The starting design is a 70-residue helical minibinder against a bacterial J domain-containing protein. Every binding effect described here is a prediction from computation, and the structures are likewise computed rather than measured.

Target sequence: MHTHCALSDEEYWVIWNGSYGIVDTVTIEKTQVLNGVTIAWLEEPYNMVGPFNLTELKLNGCINFEACLIMSAQKWQEDQVQLRSESIRLKREAMARAYEQQARYNYQRQQFSHSNAQVSEKLLRAALNLPAAGELTPFEIKTAYRRLAQETHPDQGGSQEEFVRVTQARDALLKRIM

Starting design: SYISQEKFDEFMDKYEKQMAEVKSKKDLAQLATKLHRSLNKLKMFGLLSMDMQMEMMALYKMMVKKLAAQ

Folding the sequences together gives this model.
């Protein structure tokens, strides 16, 4: 359902994620001028991601917004065939990456499980930087894992071997407690 | 890419604080609705990691449980 404000194209922008093939309209909630450049924030909840360069968006008709693009309504309409083709490609690439990550993860979990058959609980706790003894809850294990997984993730400059090791320590500890 | 962990944590801290400070059932229901809408929009556009989605859903479920207890 459109509103009275829908009569002004300047108040509506398009947000698009090609990997998911998802599109919506968004509005700019706030702007600020900084050194001759206008920066902007979108409406909630997207405002936690910004700001972005509105001057650049108006000049080019589109701008990157994390995993998405923000674009003018005119550019969205003009580029429909190209954007649809790009979305198909992005979806295939996203699926391929997910498949490769899962396969690599499973292979390294299997290798680690063979060597971990006789690993003491103290070593598993050490792998997650947990105390060597004492009561341990599933929440504490998962919290320690999340912190270390971010630090050891290949995208953050960590090694894949370390990421798998941390993941396997979580699984082994949860299995022993639950 | 996803929103930064720092910005996500600030967002979650804000909602947790608001949940603790809310005094009426109506205000808590409004807060829960706002959180759920934010989760759905950010999730739809691929801006949340799986862990972030789980954290937001867990907080939403806590709000719903608190509403049911009133």
């Amino acid at each position: 359902m459109h509103t009275h404000c829908a009569l002004s194209d300047e108040e509506y922008w398009v947000i698009w994620n090609g990997s998911y093939g998802i599109v919506d309209t968004v509005t700019i909630e706030k702007t600020q001028v900084l050194n001759g450049v206008t920066i902007a924030w979108l409406e909630e909840p997207y405002n936690m991601v910004g700001p972005f360069n509105l001057t650049e968006l108006k000049l080019n008709g589109c701008i990157n917004f994390e995993a998405c693009l923000i674009m003018s309504a005119q550019k969205w309409q003009e580029d429909q065939v190209q954007l649809r083709s790009e979305s198909i490609r992005l979806k295939r690439e996203a699926m391929a990456r997910a498949y490769e990550q899962q396969a690599r993860y499973n292979y390294q979990r299997q290798q680690f499980s063979h060597s971990n058959a006789q690993v003491s609980e103290k070593l598993l706790r050490a792998a997650l930087n947990l105390p060597a003894a004492g009561e341990l809850t599933p929440f504490e294990i998962k919290t320690a894992y999340r912190r270390l997984a971010q630090e050891t993730h290949p995208d953050q400059g960590g090694s894949q071997e370390e990421f798998v090791r941390v993941t396997q320590a979580r699984d082994a500890l949860l299995k022993r407690i639950m | 890419s996803y929103i930064s962990q720092e910005k996500f944590d600030e967002f979650m801290d804000k909602y947790e604080k608001q949940m603790a400070e809310v005094k009426s059932k109506k205000d808590l229901a409004q807060l829960a609705t706002k959180l759920h809408r934010s989760l759905n929009k950010l999730k739809m556009f691929g801006l949340l990691s799986m862990d972030m989605q789980m954290e937001m859903m867990a907080l939403y479920k806590m709000m719903v449980k608190k509403l049911a207890a009133q």

The binder sits mainly on its second helix. Its F45 nestles among target I15, I22, V23, D24, Y46 and C68, while L42 covers target P45, Y46 and M48, and L47 lies against target Y46 and E66. Near the N-terminus, S1 hydrogen-bonds to target E66 and A67, and I3 and F11 reach target M48.

Each candidate is built from, and compared with, the best design so far, called the reference. Residues belong to the binder unless marked as the target's.

## Candidate 1

Q5→E, M54→F, E55→D and K61→F leave predicted binding about the same. None of the original residues has a lasting contact. In a shifted pose, D55 forms a salt bridge with target K142, to no evident advantage. The starting design remains the reference.

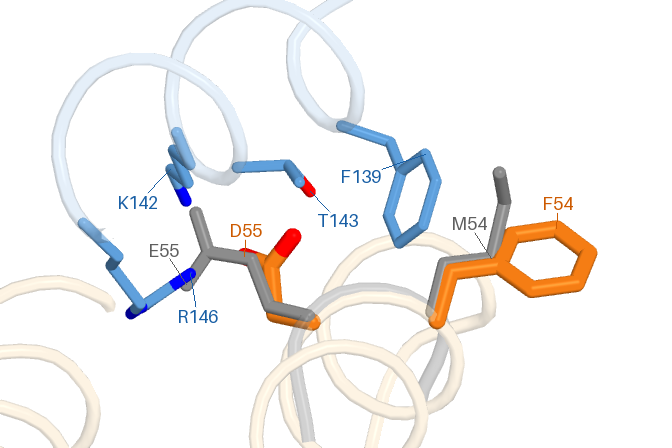
E55→D and M54→F near target F139, K142 and R146, with old side chains gray, new ones orange and target residues blue. In every panel, a dashed line is a polar contact in that particular model; the text follows the consensus of the predictions, so the two can differ.

## Candidate 2

With S4→P, E6→P, F11→W and Y15→K, the modelled interface improves. Y15 only grazed target E44, whereas K15 forms a salt bridge with it, and W11 keeps the contact with target M48. K7 gains a hydrogen bond to the target G50 backbone, though K41 leaves target Y46. Charge pairing plausibly helps, but no substitution is isolated. All four carry forward into the new reference.

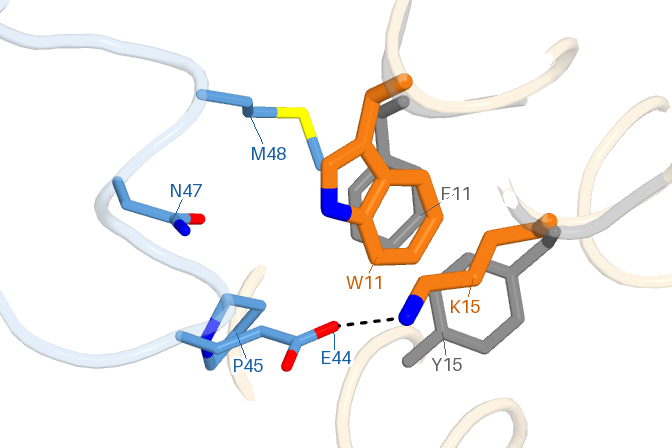
F11→W and Y15→K beside target E44, P45 and M48.

## Candidate 3

S1→I, P4→H and L42→W bring a large predicted loss. The binder can no longer be placed reliably. Isoleucine lacks the hydroxyl that S1 can offer target E66, and tryptophan may be too bulky for the leucine's place against target P45, Y46 and M48.

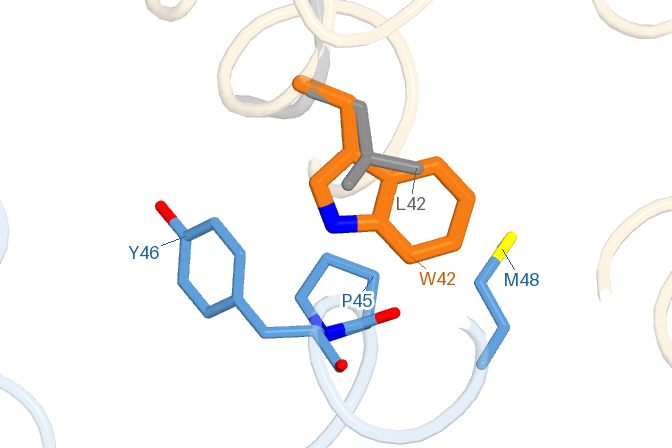
L42→W overlaid on the reference pose, with target P45, Y46 and M48.

## Candidate 4

F8→L, K15→F and F45→L make little predicted difference. The binder moves, the salt bridge to target E44 goes, and L45 holds target I15, I22 and Y46 but not V23, D24 or C68. The contacts do not explain why this costs so little. The reference stays.

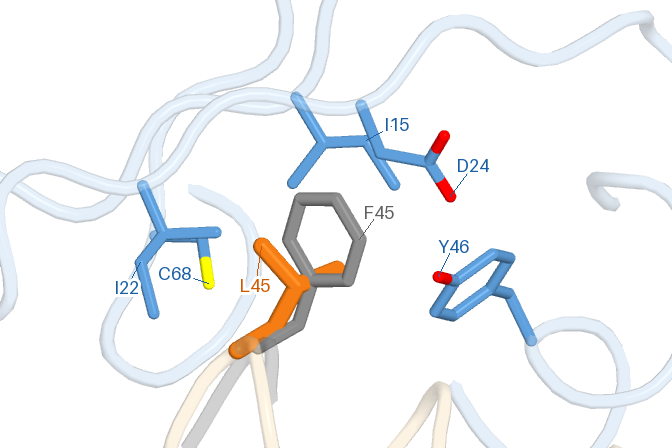
F45→L among target I15, I22, D24, Y46 and C68.

## Candidate 5

The combination S1→D, K41→R, L42→I and L47→R is predicted to impair binding severely. With no dependable pose, causes are guesswork: aspartate may repel target E66, and arginine brings charge where L47 met target Y46 and C68.

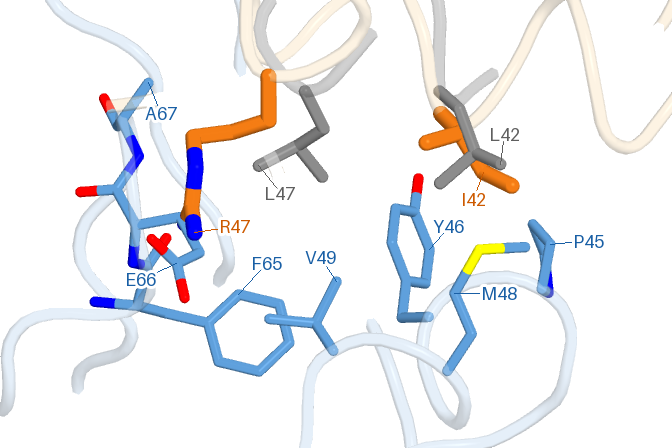
L47→R and L42→I overlaid on the reference pose, near target Y46, M48 and E66.

## Candidate 6

After Y2→K, W11→N and F45→W, the modelled interface deteriorates sharply. No trustworthy arrangement emerges. Asparagine gives up the broad surface W11 laid against target M48, while tryptophan may overfill the pocket that holds F45.

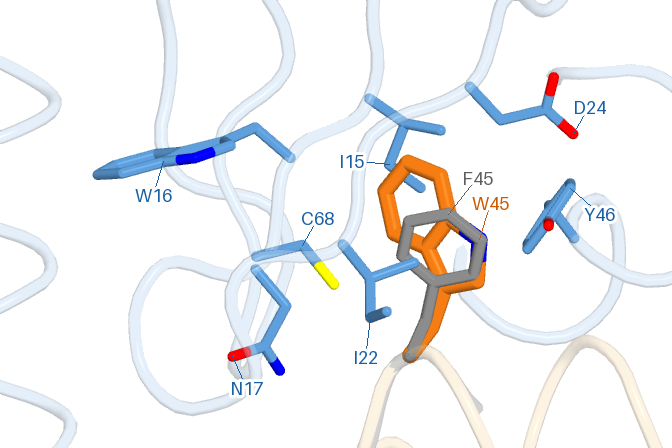
F45→W overlaid on the reference pose, among target I15, I22, Y46 and C68.

## Candidate 7

I3→F, K7→R and M50→L give a predicted loss. F3 still meets target M48 and V49, but R7 lacks the lysine's hydrogen bond to target G50. As the binder shifts, F45 leaves target C68 and S1 loses its backbone bond to target A67. New contacts, including a salt bridge from K41 to target D24, apparently do not compensate.

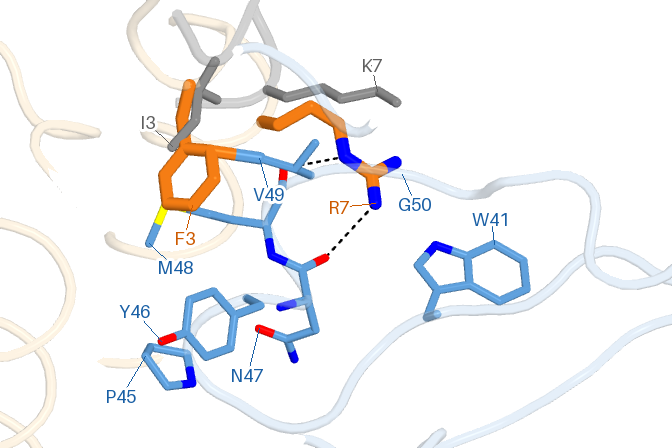
K7→R and I3→F near target N47, M48, V49 and G50.

## Candidate 8

I3→L, F8→Y, K41→I and L42→M are predicted to impair binding. In an altered pose, I41 adds target Y46, but M42 retains only target M48, and L3 lets go of target V49. M50 and D51 pick up target Y105, which seems a poor trade for looser central packing.

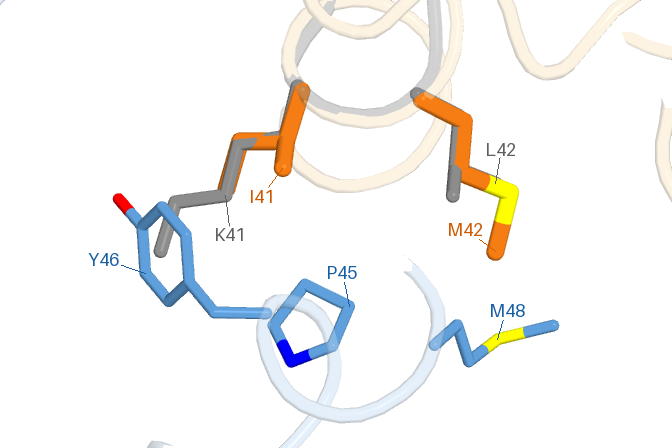
L42→M and K41→I beside target P45, Y46 and M48.

## Candidate 9

For K41→D, L42→M, K43→V and L47→W, the predicted loss is large. The binder's position becomes uncertain. Both leucines around target Y46 change shape at once, and D41 adds negative charge near an already acidic surface; either could contribute.

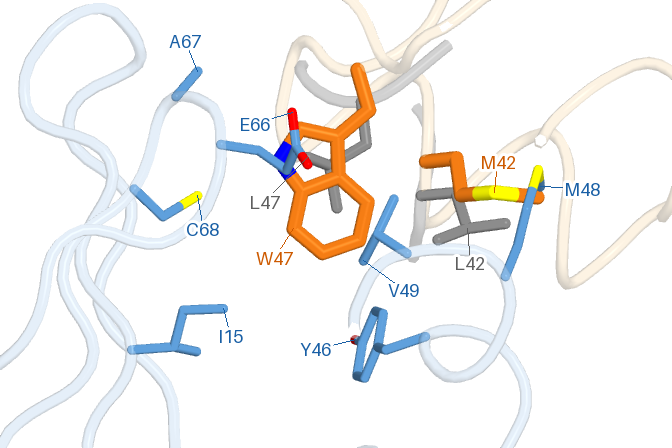
L47→W and L42→M near target Y46, M48, E66 and C68.

## Candidate 10

With S1→Y, I3→V, M44→H and L47→R, the modelled interface deteriorates. V3 and H44 keep their predecessors' partners, but Y1 loses the serine's hydrogen bonds, and R47 merely brushes target E66, abandoning target Y46 and C68. The binder repositions, and D13 and E16 form salt bridges with target R146, seemingly too little to replace what is lost.

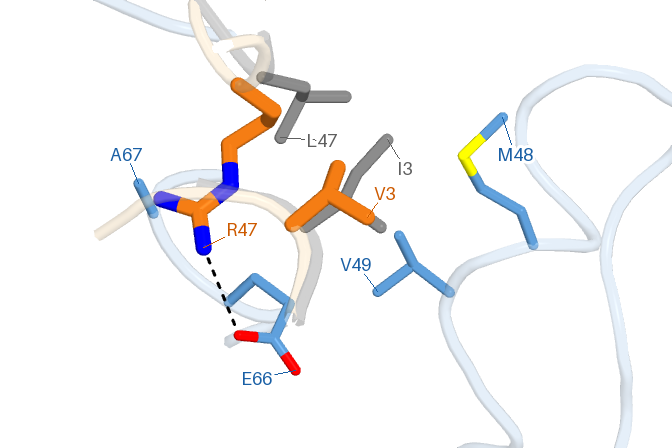
L47→R and I3→V near target M48, V49, E66 and A67.

## Candidate 11

L42→T, F45→Y, L47→E and M50→F are predicted to impair binding greatly. No reliable complex results. The hydrophobic residues surrounding target Y46 all become more polar, and E47 may also repel target E66.

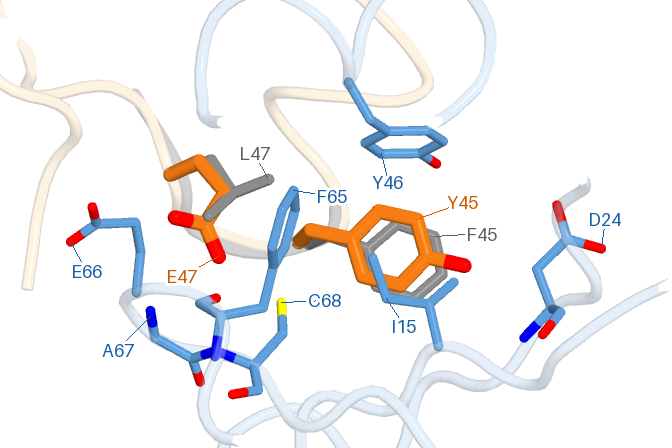
F45→Y and L47→E overlaid on the reference pose, near target Y46, E66 and C68.

## Candidate 12

L42→F, K43→R and F45→Y produce a steep predicted loss. The changes look conservative, yet the binder finds no settled position. A ring at 42 may crowd target P45 and Y46, and the pocket may have no room for tyrosine's hydroxyl.

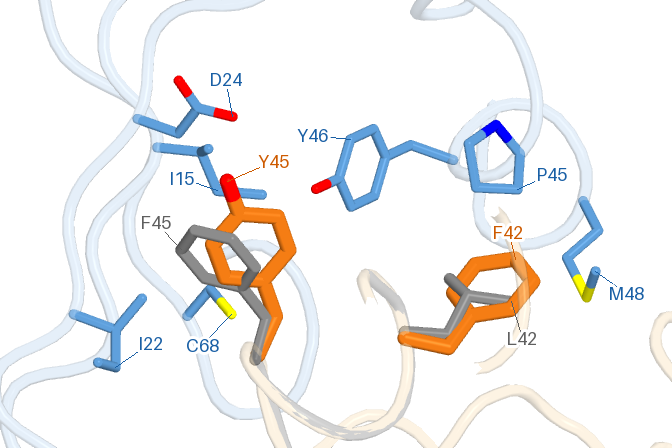
F45→Y and L42→F overlaid on the reference pose, near target I22, P45 and Y46.

## Candidate 13

Under W11→R, K41→I, M44→Y and L47→M, the modelled interface deteriorates badly. No pose can be trusted. The replaced residues touched target M48, P45, I22 and Y46 respectively, so the damage could be spread across the site.

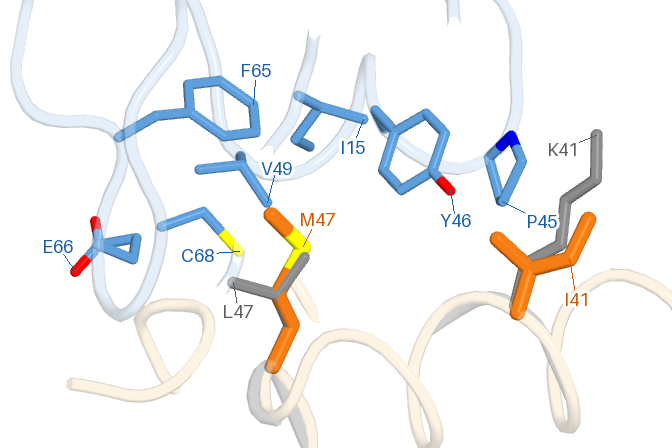
L47→M and K41→I overlaid on the reference pose, near target P45, Y46 and E66.

## Candidate 14

S1→H, K41→M, K43→S and G46→Y lead to a major predicted loss. Placement is unreliable even though L42, F45 and L47 are intact. G46 lay close to target N17, Y20 and A67, so tyrosine might clash there or strain the loop.

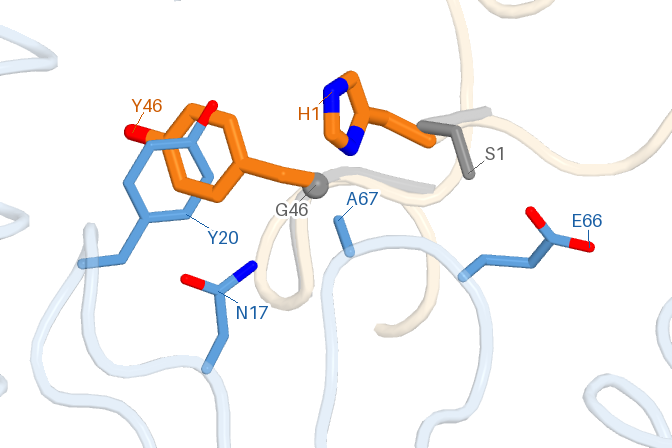
G46→Y and S1→H overlaid on the reference pose, with target N17, Y20, E66 and A67.

## Candidate 15

Together, K41→Y, F45→H and L47→F are predicted to impair binding heavily. The model offers no convincing pose. Histidine keeps a ring at 45 but is more polar, and new rings at 41 and 47 may crowd target Y46.

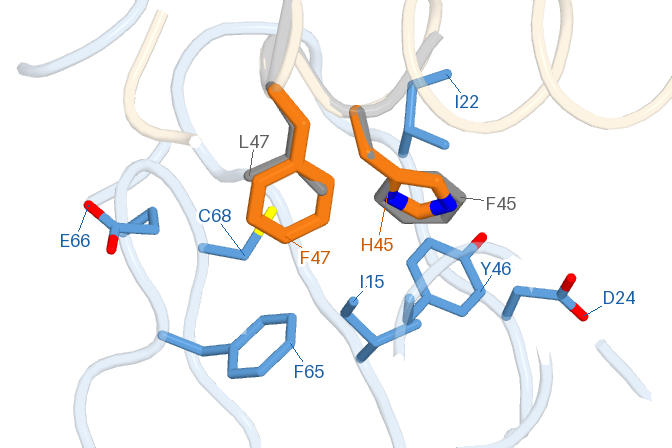
F45→H and L47→F overlaid on the reference pose, near target I15, Y46 and C68.

## Candidate 16

K15→H, L42→K and F45→Q give a large predicted loss. The binding arrangement is left unresolved. Burying lysine and glutamine where leucine and phenylalanine sat is probably costly, and histidine is a weaker partner for target E44.

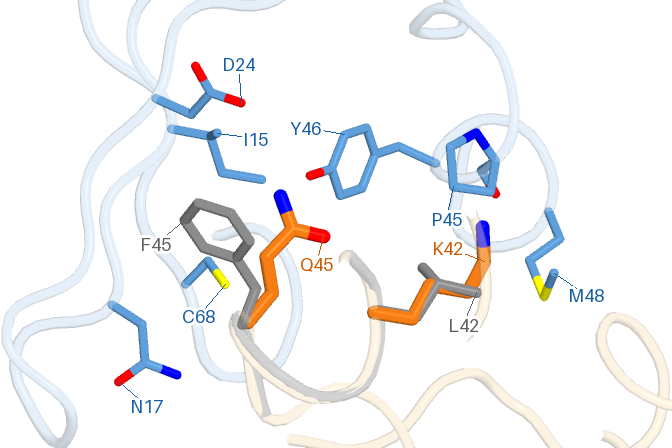
F45→Q and L42→K overlaid on the reference pose, near target I15, Y46 and M48.

## Candidate 17

Y2→G, S38→D and M44→N give a large predicted gain. Y2 only skimmed target E66, whereas G2 hydrogen-bonds to it through the backbone. N44 keeps target I22 and adds a backbone-mediated hydrogen bond with target N17. W11 now hydrogen-bonds to target E44, K41 regains target Y46, and F45 reaches target W16, although S1, K7 and F45 each lose a hydrogen bond.

D38 still rests on target P45, but its closeness to the like-charged target E44 looks unfavorable. Better overall seating may explain the gain, which cannot be assigned to one substitution. All three carry forward into the new reference.

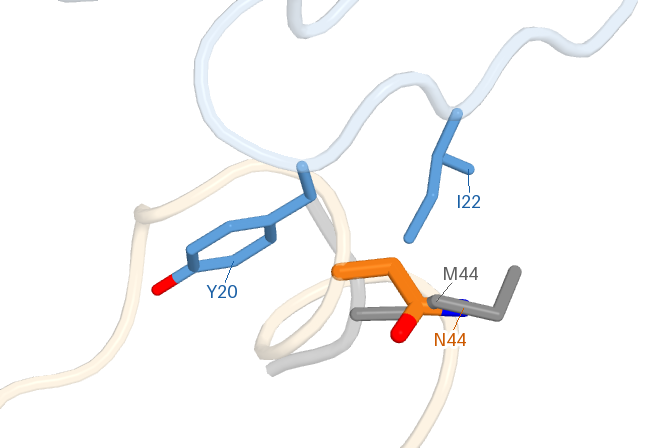
M44→N beside target Y20 and I22.

## Candidate 18

I3→V, W11→R, D38→G and F45→L are predicted to impair binding drastically. The binder shifts, V3 and G38 make only faint contact, R11 lacks the hydrogen bond to target E44, and L45 loses target W16, V23, D24 and C68. Since leucine at 45 was tolerated in candidate 4, the loss may reflect several contacts weakening together.

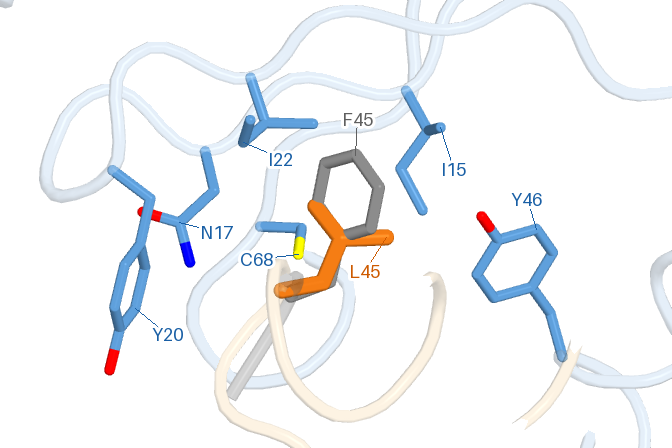
F45→L among target I15, N17, I22, Y46 and C68.

## What this target wants

The best design overall is candidate 17, with a confidently modelled interface and a large predicted gain over the start. It carries Y2→G, S4→P, E6→P, F11→W, Y15→K, S38→D and M44→N.

Final sequence: SGIPQPKFDEWMDKKEKQMAEVKSKKDLAQLATKLHRDLNKLKNFGLLSMDMQMEMMALYKMMVKKLAAQ

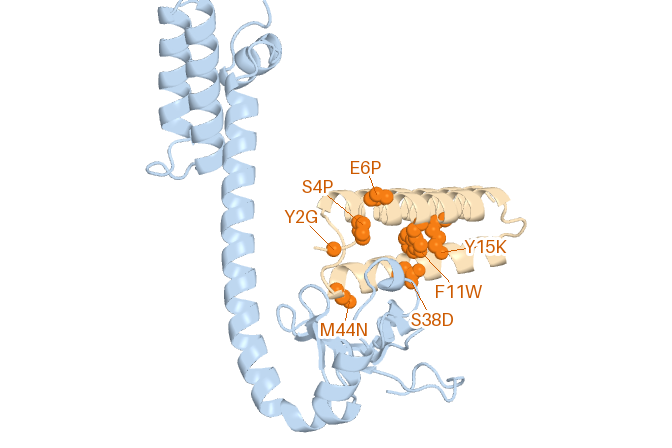
The final complex, with the target pale blue, the binder pale orange and side chains that differ from the start as orange spheres.

The predictions favor a closely fitted hydrophobic center around target Y46: phenylalanine at 45, in the pocket lined by target I15, W16, I22 and C68, flanked by leucines at 42 and 47. Lysine at 41 lies along target P45 and Y46, while I3, K7 and W11 cover target M48. At the rim, the favored design has W11 and K15 pairing with target E44, flexible G2 at target E66, and small, polar N44 by target N17 and I22.

The predictions disfavor polar or larger residues at 45, and every candidate that replaces K41, L42, G46 or L47 fares worse. Those substitutions all come in groups, so individual blame is uncertain. Outlying contacts with target Y105, K142 or R146 bring no net predicted gain, and seem not worth loosening the center for.